The binder covers a mostly helical surface, edged by strand and loop, in the N-terminal part of a RelE/ParE family toxin from a type II toxin-antitoxin system of the Parcubacteria group. The structures and binding effects described here are all predicted; none is measured.

The target, possibly one domain of the protein, has the sequence: MFEISFDSRALKDLQTIPRQSALLLSKVLAIMEGNPFAPELRVKKLEDPLVGYRVRKGDYRILFEVVGKKVFVYAIRHRKDAYR

The starting antibody Fv is: VH: DVQLQESGPSLVKPSQTLSLTCSVTGDSITNNPLSWIRKFPGNRLEYMGFVFHYGLALYNPSLKSRISITRDTSKNQYYLDLNSVTTEDTATYYCANGEDFYWGQGTLVTVSA VL: DIVLTQSPATLSVTPGNSVSLSCRASQSVGNALHWYQQKSHESPRLLIKYAKTRHSGIPSRFSGSGSGTDFTLSINSVETEDFGMYFCQQLGFFPDTFGGGTKLEIK

Modelled complex:
């Protein structure tokens, strides 16, 4: 099992997005505990200057890194922000 | 059907830690978020904390370093610890599903010398 | 924290009549407002979620309206089993907060 941990800014992101969206994202995080690269997540590697990976669910993306058995979530972003 | 049931001591002495268990039947706790909520004498409700179904807990700042919410997925249980209690922590404590918002029966905890 | 003010504190009604219960938030919570019923010695029962969506199994005489700061729970043709306490909960800003309640009682 992987351990999910959050940067303090990502925790704040979870508190400020709509509760329904936060709940959808948390189901993704539960799958990531088993395998952060599970095929159903359709994980994509981020391009420079961004680091790590992203998974999308609904209107939001989870940005994360994996080191050993730890998944480090560093941001939650609205999908519209990806066009910038 | 999913059911929630709170359990733990009904009497706790001041300065001790209040420890409660929420037992879940009918579904895995990895499928559902959970809330801990308490009702004080006089019917005031206070939201204590929220646990996502991946295990992350968010706590009411009013309870800060006194509160801890944990879980054991193999036992299908959540745990509430509230440290350094005073008589003002006397309340009925509920666990509730954090998405569909059905509540356990509640357990009254009295903090008294 | 967001303060929810419920009014009136007590509402007396004859069965068969309709009532409206008010919940006002100290700042906008969008649609993130739930309504509960709680009878003596029972756990809270979710009636309306997200301001307007009736929860599964809740009779159609219950309805919710409003958004932002002003919310209303309406009970059309009150029945004897409807007497008890009613609470609103906001979940737009963590931590969630609850109103002080409205007691619905027989006139």
């Amino acid at each position: 099992m992987f351990e999910i941990s959050f940067d303090s800014r990502a925790l704040k992101d979870l508190q400020t997005i709509p509760r329904q969206s936060a709940l959808l994202l948390s189901k993704v995080l539960a799958i990531m505990e088993g395998n952060p690269f599970a095929p159903e997540l359709r994980v994509k590697k981020l391009e420079d200057p961004l680091v790590g990976y992203r998974v999308r669910k609904g209107d939001y993306r989870i940005l994360f890194e994996v080191v050993g058995k730890k998944v480090f979530v560093y941001a939650i972003r609205h999908r519209k922000d990806a066009y910038r | 059907d999913v059911q929630l049931q709170e359990s733990g001591p009904s009497l706790v002495k001041p300065s001790q830690t209040l420890s409660l268990t929420c037992s879940v039947t009918g579904d895995s706790i990895t499928n559902n978020p959970l809330s801990w909520i308490r009702k004080f004498p006089g019917n005031r409700l206070e939201y204590m904390g929220f646990v996502f179904h991946y295990g992350l807990a968010l706590y009411n700042p009013s309870l800060k370093s006194r509160i801890s919410i944990t879980r054991d997925t193999s036992k299908n249980q959540y745990y509430l610890d509230l440290n350094s209690v005073t008589t003002e922590d006397t309340a009925t404590y509920y666990c509730a599903n954090g998405e569909d918002f059905y509540w356990g029966q509640g357990t009254l905890v009295t903090v008294s010398a | 924290d967001i303060v929810l003010t419920q009014s009136p504190a007590t509402l007396s009604v004859t069965p068969g009549n309709s009532v409206s219960l008010s919940c006002r938030a100290s700042q906008s919570v969008g649609n993130a407002l739930h309504w509960y019923q709680q009878k003596s010695h029972e756990s809270p029962r979710l009636l309306i979620k997200y301001a307007k969506t009736r929860h599964s199994g809740i009779p159609s005489r219950f309805s919710g309206s409003g958004s932002g700061t002003d919310f209303t729970l309406s009970i059309n043709s009150v029945e004897t089993e409807d007497f008890g306490m009613y609470f609103c909960q906001q979940l737009g800003f963590f931590p969630d907060t609850f109103g002080g309640g409205t007691k619905l009682e027989i006139k």

The prefixes H: and L: mark its heavy and light chains, numbered sequentially rather than by an antibody scheme; unprefixed residues belong to the target. Each design is built on, and compared with, the best so far, called the template.

For the L:p.Leu91Ser variant, the predicted strength of binding grows. In CDR-L3, leucine packs against Arg19, whereas serine only grazes it. A small polar side chain may leave more room for this arginine, which also pairs with L:Asp96. The design becomes the template.

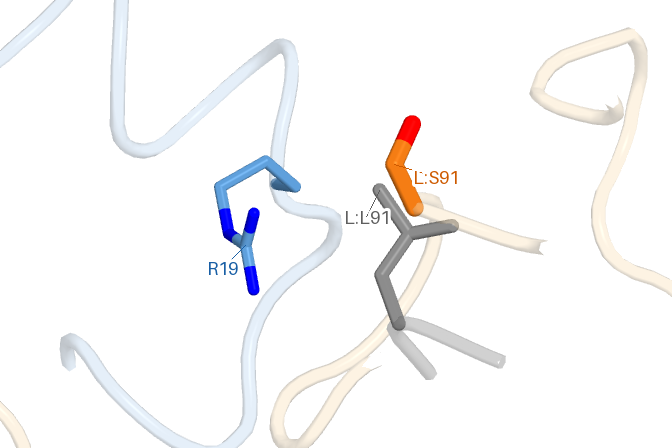
L:p.Leu91Ser beside Arg19, with the old side chain in gray, the new one in orange and the target in blue. Dashes in these pictures mark polar contacts in a single prediction; the text goes by what most predictions agree on, which may be fewer bonds.

It seems that L:p.Phe94Asn, when placed in the template, is unfavorable to predicted binding. The CDR-L3 phenylalanine only brushes Gln15 and Arg19, yet the asparagine variant has no reliable pose. Such light contacts do not explain the loss, though the ring may support the loop. Phenylalanine stays.

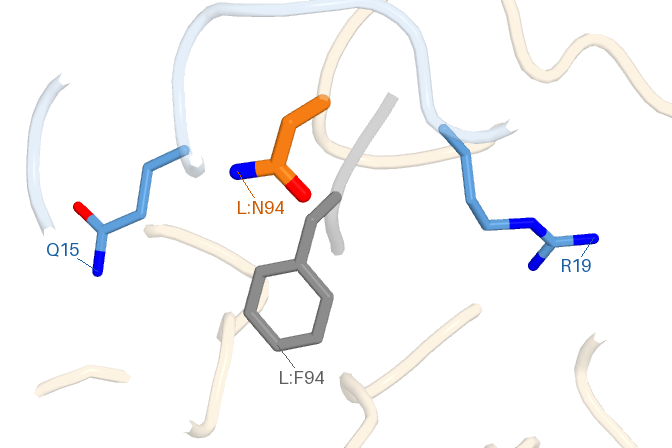
L:p.Phe94Asn with Gln15 and Arg19.

Bearing the H:p.Leu56Asn mutation, the binder is expected to bind less strongly. This CDR-H2 leucine rests on Phe6 and Leu11, and with asparagine the complex cannot be placed with confidence. An amide is probably a poor partner for this nonpolar patch, and leucine is retained.

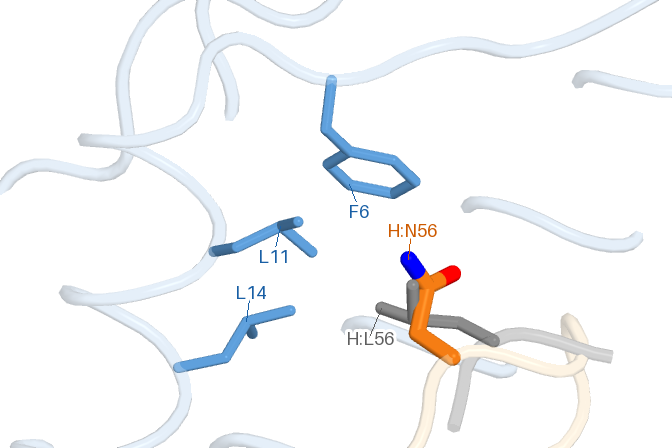
H:p.Leu56Asn with Phe6, Leu11 and Leu14.

For the binder carrying L:p.Ser91Thr, the modelled association is about on par with the template. Threonine packs against Arg19 and forms a main-chain hydrogen bond with it, and L:Phe94 settles on Gln15, but H:His53 leaves Lys27. Gains and loss may offset one another, and serine remains.

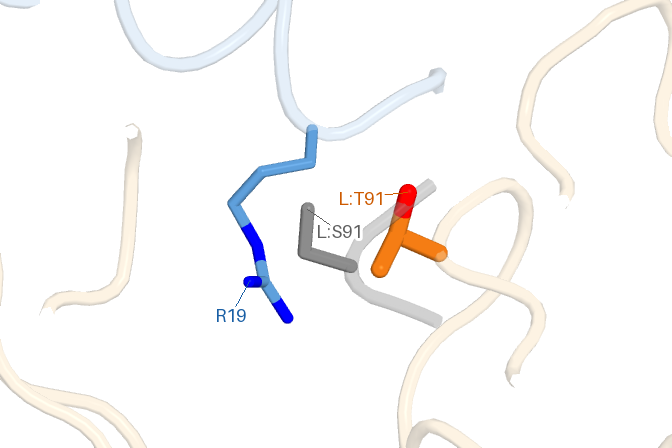
L:p.Ser91Thr beside Arg19.

For the H:p.Leu58Glu variant, predicted binding weakens sharply. The CDR-H2 leucine lies against Gln15, while glutamate yields no dependable pose. Burying a carboxylate where a hydrocarbon side chain sat is plausibly costly, and the mutation is discarded.

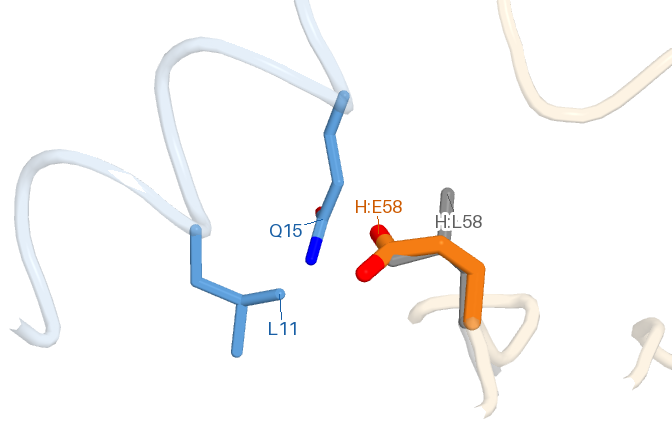
H:p.Leu58Glu, overlaid on the template's pose, with Leu11 and Gln15.

Together, H:p.Tyr54Arg, H:p.Leu58Glu and H:p.Glu99Ser appear highly unfavorable to computed binding. In the template, H:Tyr54 of CDR-H2 covers Phe6, Ser26 and Leu29, H:Leu58 meets Gln15, and H:Glu99 of CDR-H3 touches Leu23 and forms a salt bridge with Lys27. No credible pose emerges for the variant, which is set aside. Because H:p.Leu58Glu is very damaging alone, the other mutations cannot be judged here.

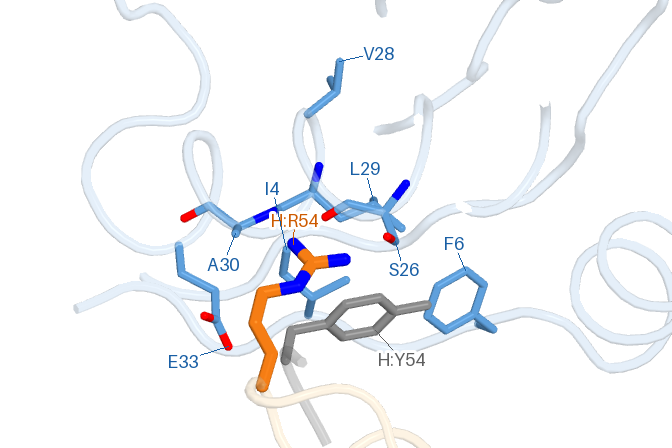
H:p.Tyr54Arg, overlaid on the template's pose, with Ile4, Phe6, Ser26, Val28, Leu29, Ala30 and Glu33.

Bearing L:p.Ser91Glu, L:p.Phe93Gly and L:p.Phe94Tyr, the binder is predicted to bind far less strongly. The original CDR-L3 residues lie, respectively, lightly against Arg19, on Ile17 and Pro18, and at the edge of Gln15 and Arg19. The variant's placement is uncertain. Glycine may loosen the loop, or glutamate may crowd L:Asp96, but the causes cannot be separated. The template stands.

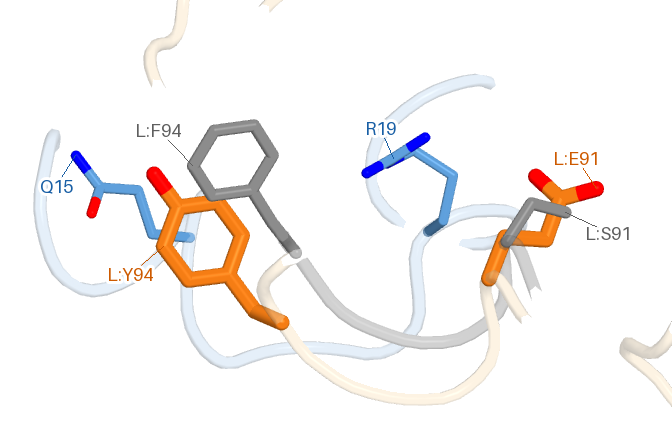
L:p.Ser91Glu and L:p.Phe94Tyr, overlaid on the template's pose, with Gln15 and Arg19.

For the binder carrying H:p.His53Phe, H:p.Glu99Asp and L:p.Phe93Arg, the predicted association is favored over the template. In CDR-H2, phenylalanine keeps the histidine's packing on Lys27. The shorter H:Asp99 still touches Leu23 but gives up the Lys27 salt bridge. L:Arg93 lies on Thr16 instead of Ile17 and Pro18, and neighboring L:Phe94 now packs on Gln15 and hydrogen-bonds to it through the main chain. A better-seated CDR-L3 may contribute, although no mutation can be credited singly. All three are carried forward.

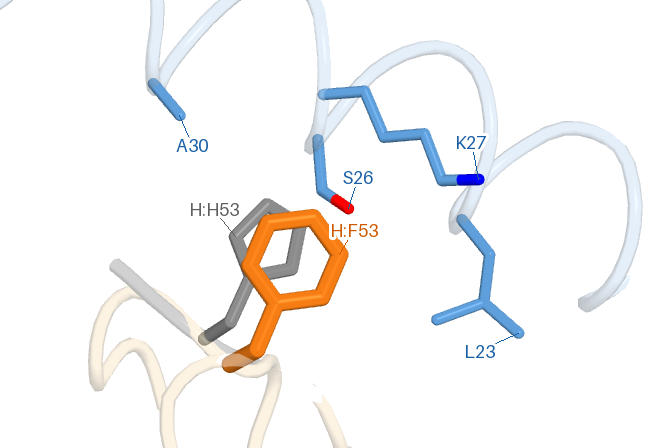
H:p.His53Phe with Leu23, Ser26, Lys27 and Ala30.

For the variant combining H:p.Phe53Tyr, H:p.Leu58Val, L:p.Lys52Thr and L:p.Asp96Glu, the computed strength of binding shrinks. H:Tyr53 moves from Lys27 to Ser26, Leu29, Ala30 and Glu33, hydrogen-bonding to the last. H:Val58 still meets Gln15, L:Glu96 still pairs with Arg19, and L:52 in CDR-L2 makes no lasting contact in either form. H:Tyr54 gains Glu33 but loses Phe6 and Ser26, and H:Leu56 loses Leu11. The new polar bond may not repay this lost packing, and none of the mutations is kept.

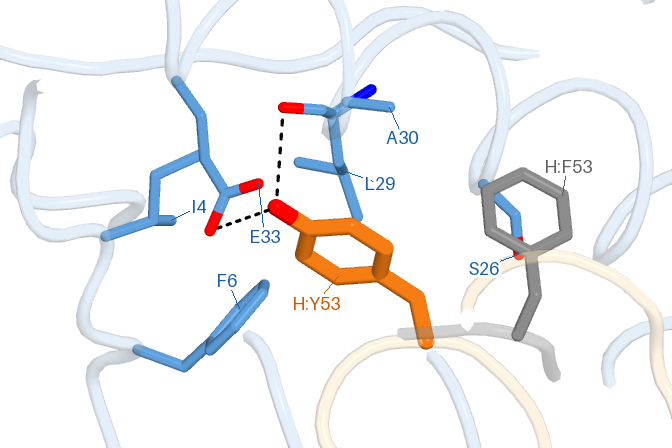
H:p.Phe53Tyr, with the template overlaid on the new pose, among Ile4, Phe6, Ser26, Leu29, Ala30 and Glu33.

It seems that H:p.Tyr54Arg, H:p.Ala57Thr, H:p.Leu58Ile and H:p.Gly98Leu are jointly favorable to predicted binding. Arginine trades the tyrosine's contacts with Phe6, Ser26 and Leu29 for packing on Ala30 and a salt bridge with Glu33. H:Ile58 preserves the Gln15 contact, H:57 remains clear of the target, and H:Leu98 in CDR-H3 just reaches Arg19, which glycine did not. H:Phe53 gains Ala30, and H:Asp99 forms a salt bridge with Arg19, although that arginine loses a hydrogen bond from H:Tyr47 and packing from L:Ser91. Better charge pairing is a plausible reason, but no mutation is isolated. This design becomes the template.

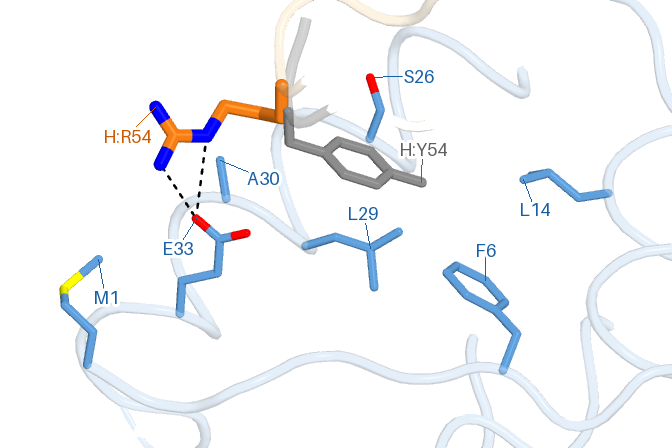
H:p.Tyr54Arg with Met1, Phe6, Leu14, Ser26, Leu29, Ala30 and Glu33.

Bearing H:p.Phe53Leu, the binder holds the target less strongly in the model. Phenylalanine spans Ser26, Lys27 and Ala30, whereas leucine only skims Leu23 and Ser26. Hydrophobicity alone appears insufficient without the ring's reach along the helix, so phenylalanine stays.

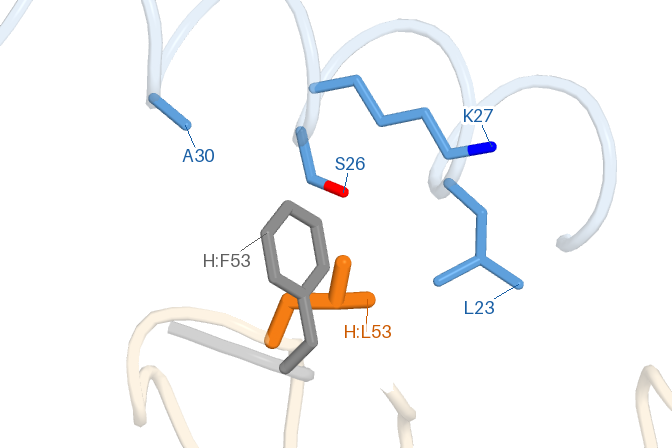
H:p.Phe53Leu with Leu23, Ser26, Lys27 and Ala30.

For the binder carrying L:p.Phe94Gln, the predicted association is strongly disfavored. Glutamine abandons the packing and main-chain bond at Gln15, instead hydrogen-bonding to the Ile17 backbone and lying on Pro18 and Arg19. The disturbance spreads: H:Phe53 slides from Lys27 toward Leu29 and Glu33, H:Arg54 leaves Ala30, and H:Asp99 no longer packs on Arg19. Taken with the asparagine result, this suggests that an amide cannot replace the ring in positioning the binder. The mutation is dropped.

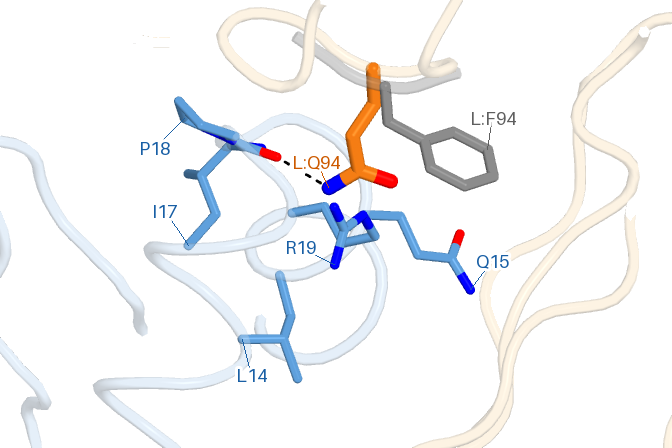
L:p.Phe94Gln, with the template overlaid on the new pose, among Leu14, Gln15, Ile17, Pro18 and Arg19.

For the variant with H:p.Asn32His, H:p.Pro33Ala and L:p.Asp96Glu, expected binding falls steeply. In CDR-H1 of the template, H:Asn32 has no stable target contact and H:Pro33 sits on Leu23, while L:Asp96 of CDR-L3 pairs with Arg19. Without a trustworthy pose, this design cannot show which change matters, and it is not pursued.

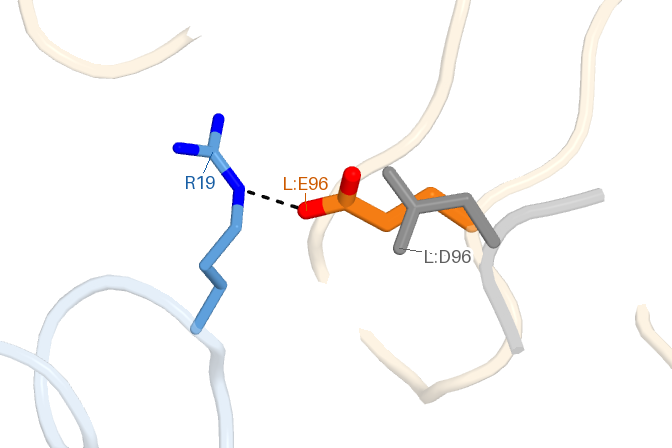
L:p.Asp96Glu beside Arg19.

In the template, H:p.Leu98Asp, L:p.Tyr50Ser, L:p.Ser91Tyr and L:p.Asp96Glu together prove very unfavorable to modelled binding. H:Asp98 turns a slight touch on Arg19 into a hydrogen bond involving the backbone and packs on Leu23. Serine at L:50 in CDR-L2 loses Gln20, which L:Tyr91 takes up in place of the main-chain bond to Arg19. L:Glu96 keeps the salt bridge, but the pose shifts, pulling H:Phe52 off Leu23 and Ser26 and moving H:Phe53 from Lys27 to Phe6. The new contacts apparently do not compensate, and the template is unchanged.

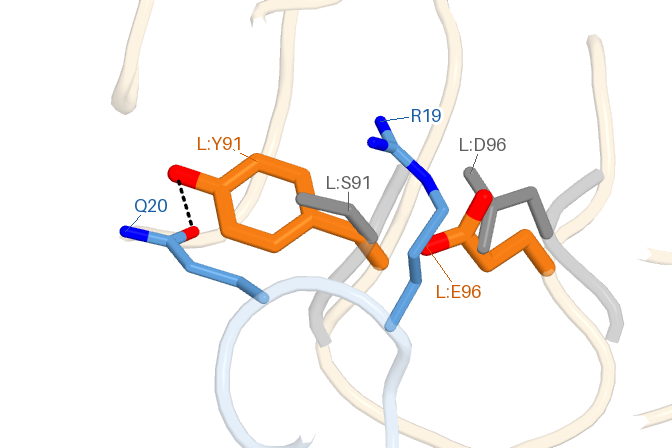
L:p.Ser91Tyr and L:p.Asp96Glu, with the template overlaid on the new pose, beside Arg19 and Gln20.

Bearing L:p.Asp96Glu alone, the binder is predicted to bind far less strongly. Aspartate forms the salt bridge with Arg19, and glutamate leaves the pose unresolved. Glutamate does reach Arg19 in some earlier combinations, but every design containing it loses ground. The extra methylene probably upsets the surrounding fit, so aspartate is retained.

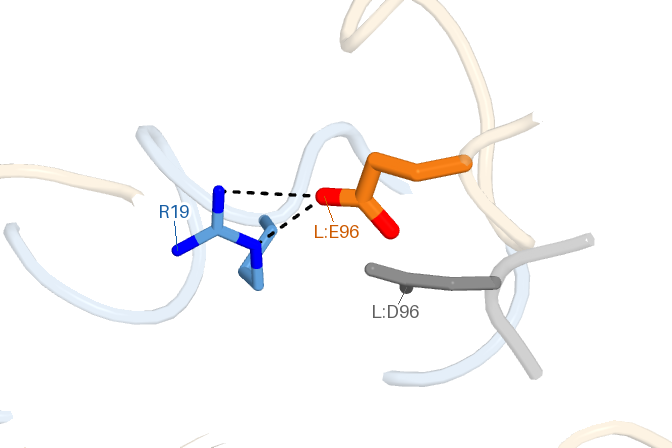
L:p.Asp96Glu with Arg19.

For the binder carrying H:p.Pro33Ala alone, the computed association is heavily disfavored. Proline packs on Leu23, and alanine gives no convincing pose. The ring may both supply nonpolar surface and stiffen CDR-H1. Proline stays, and either this mutation or L:p.Asp96Glu could account for the loss when they accompany H:p.Asn32His.

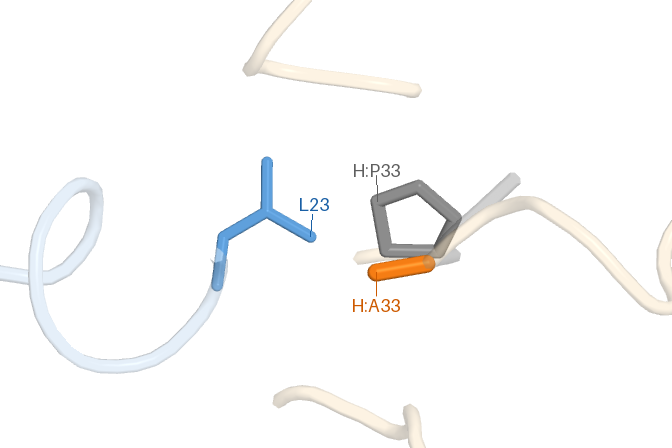
H:p.Pro33Ala beside Leu23.

The best design overall carries H:p.His53Phe, H:p.Tyr54Arg, H:p.Ala57Thr, H:p.Leu58Ile, H:p.Gly98Leu, H:p.Glu99Asp, L:p.Leu91Ser and L:p.Phe93Arg. It is predicted to bind far better than the starting antibody, with moderate confidence in the interface.

Its sequence is: VH: DVQLQESGPSLVKPSQTLSLTCSVTGDSITNNPLSWIRKFPGNRLEYMGFVFFRGLTIYNPSLKSRISITRDTSKNQYYLDLNSVTTEDTATYYCANLDDFYWGQGTLVTVSA VL: DIVLTQSPATLSVTPGNSVSLSCRASQSVGNALHWYQQKSHESPRLLIKYAKTRHSGIPSRFSGSGSGTDFTLSINSVETEDFGMYFCQQSGRFPDTFGGGTKLEIK

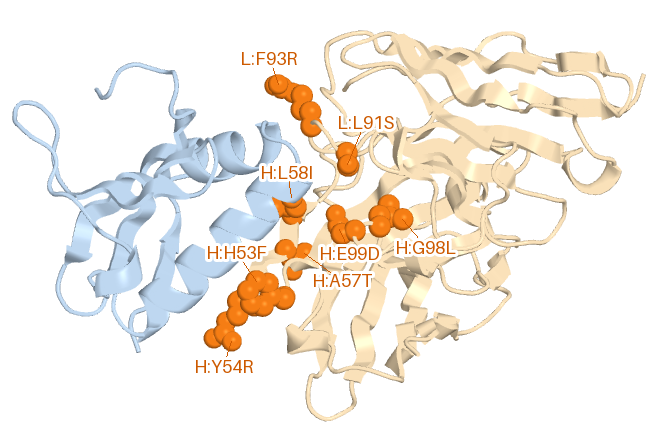
The final complex, with the target in pale blue, the binder in pale orange and side chains that differ from the start as orange spheres.

The predictions favor a binder that surrounds Arg19 with short acids at L:96 and H:99 and a small residue, serine or threonine, at L:91. They favor nonpolar cover along the adjoining surface: H:Pro33, H:Phe50 and H:Phe52 over Leu23, H:Phe53 across Ser26, Lys27 and Ala30, H:Leu56 on Phe6 and Leu11, and an aliphatic H:58 with L:Phe94 at Gln15. At the margins, H:Arg54 pairs with Glu33, L:Arg93 meets Thr16 and L:Tyr50 meets Gln20, although their separate contributions are untested. The predictions argue against lengthening the acid at L:96, replacing the rings at H:33 and H:53 with alanine and leucine respectively, placing an acid at H:58, and introducing amides at H:56 or L:94.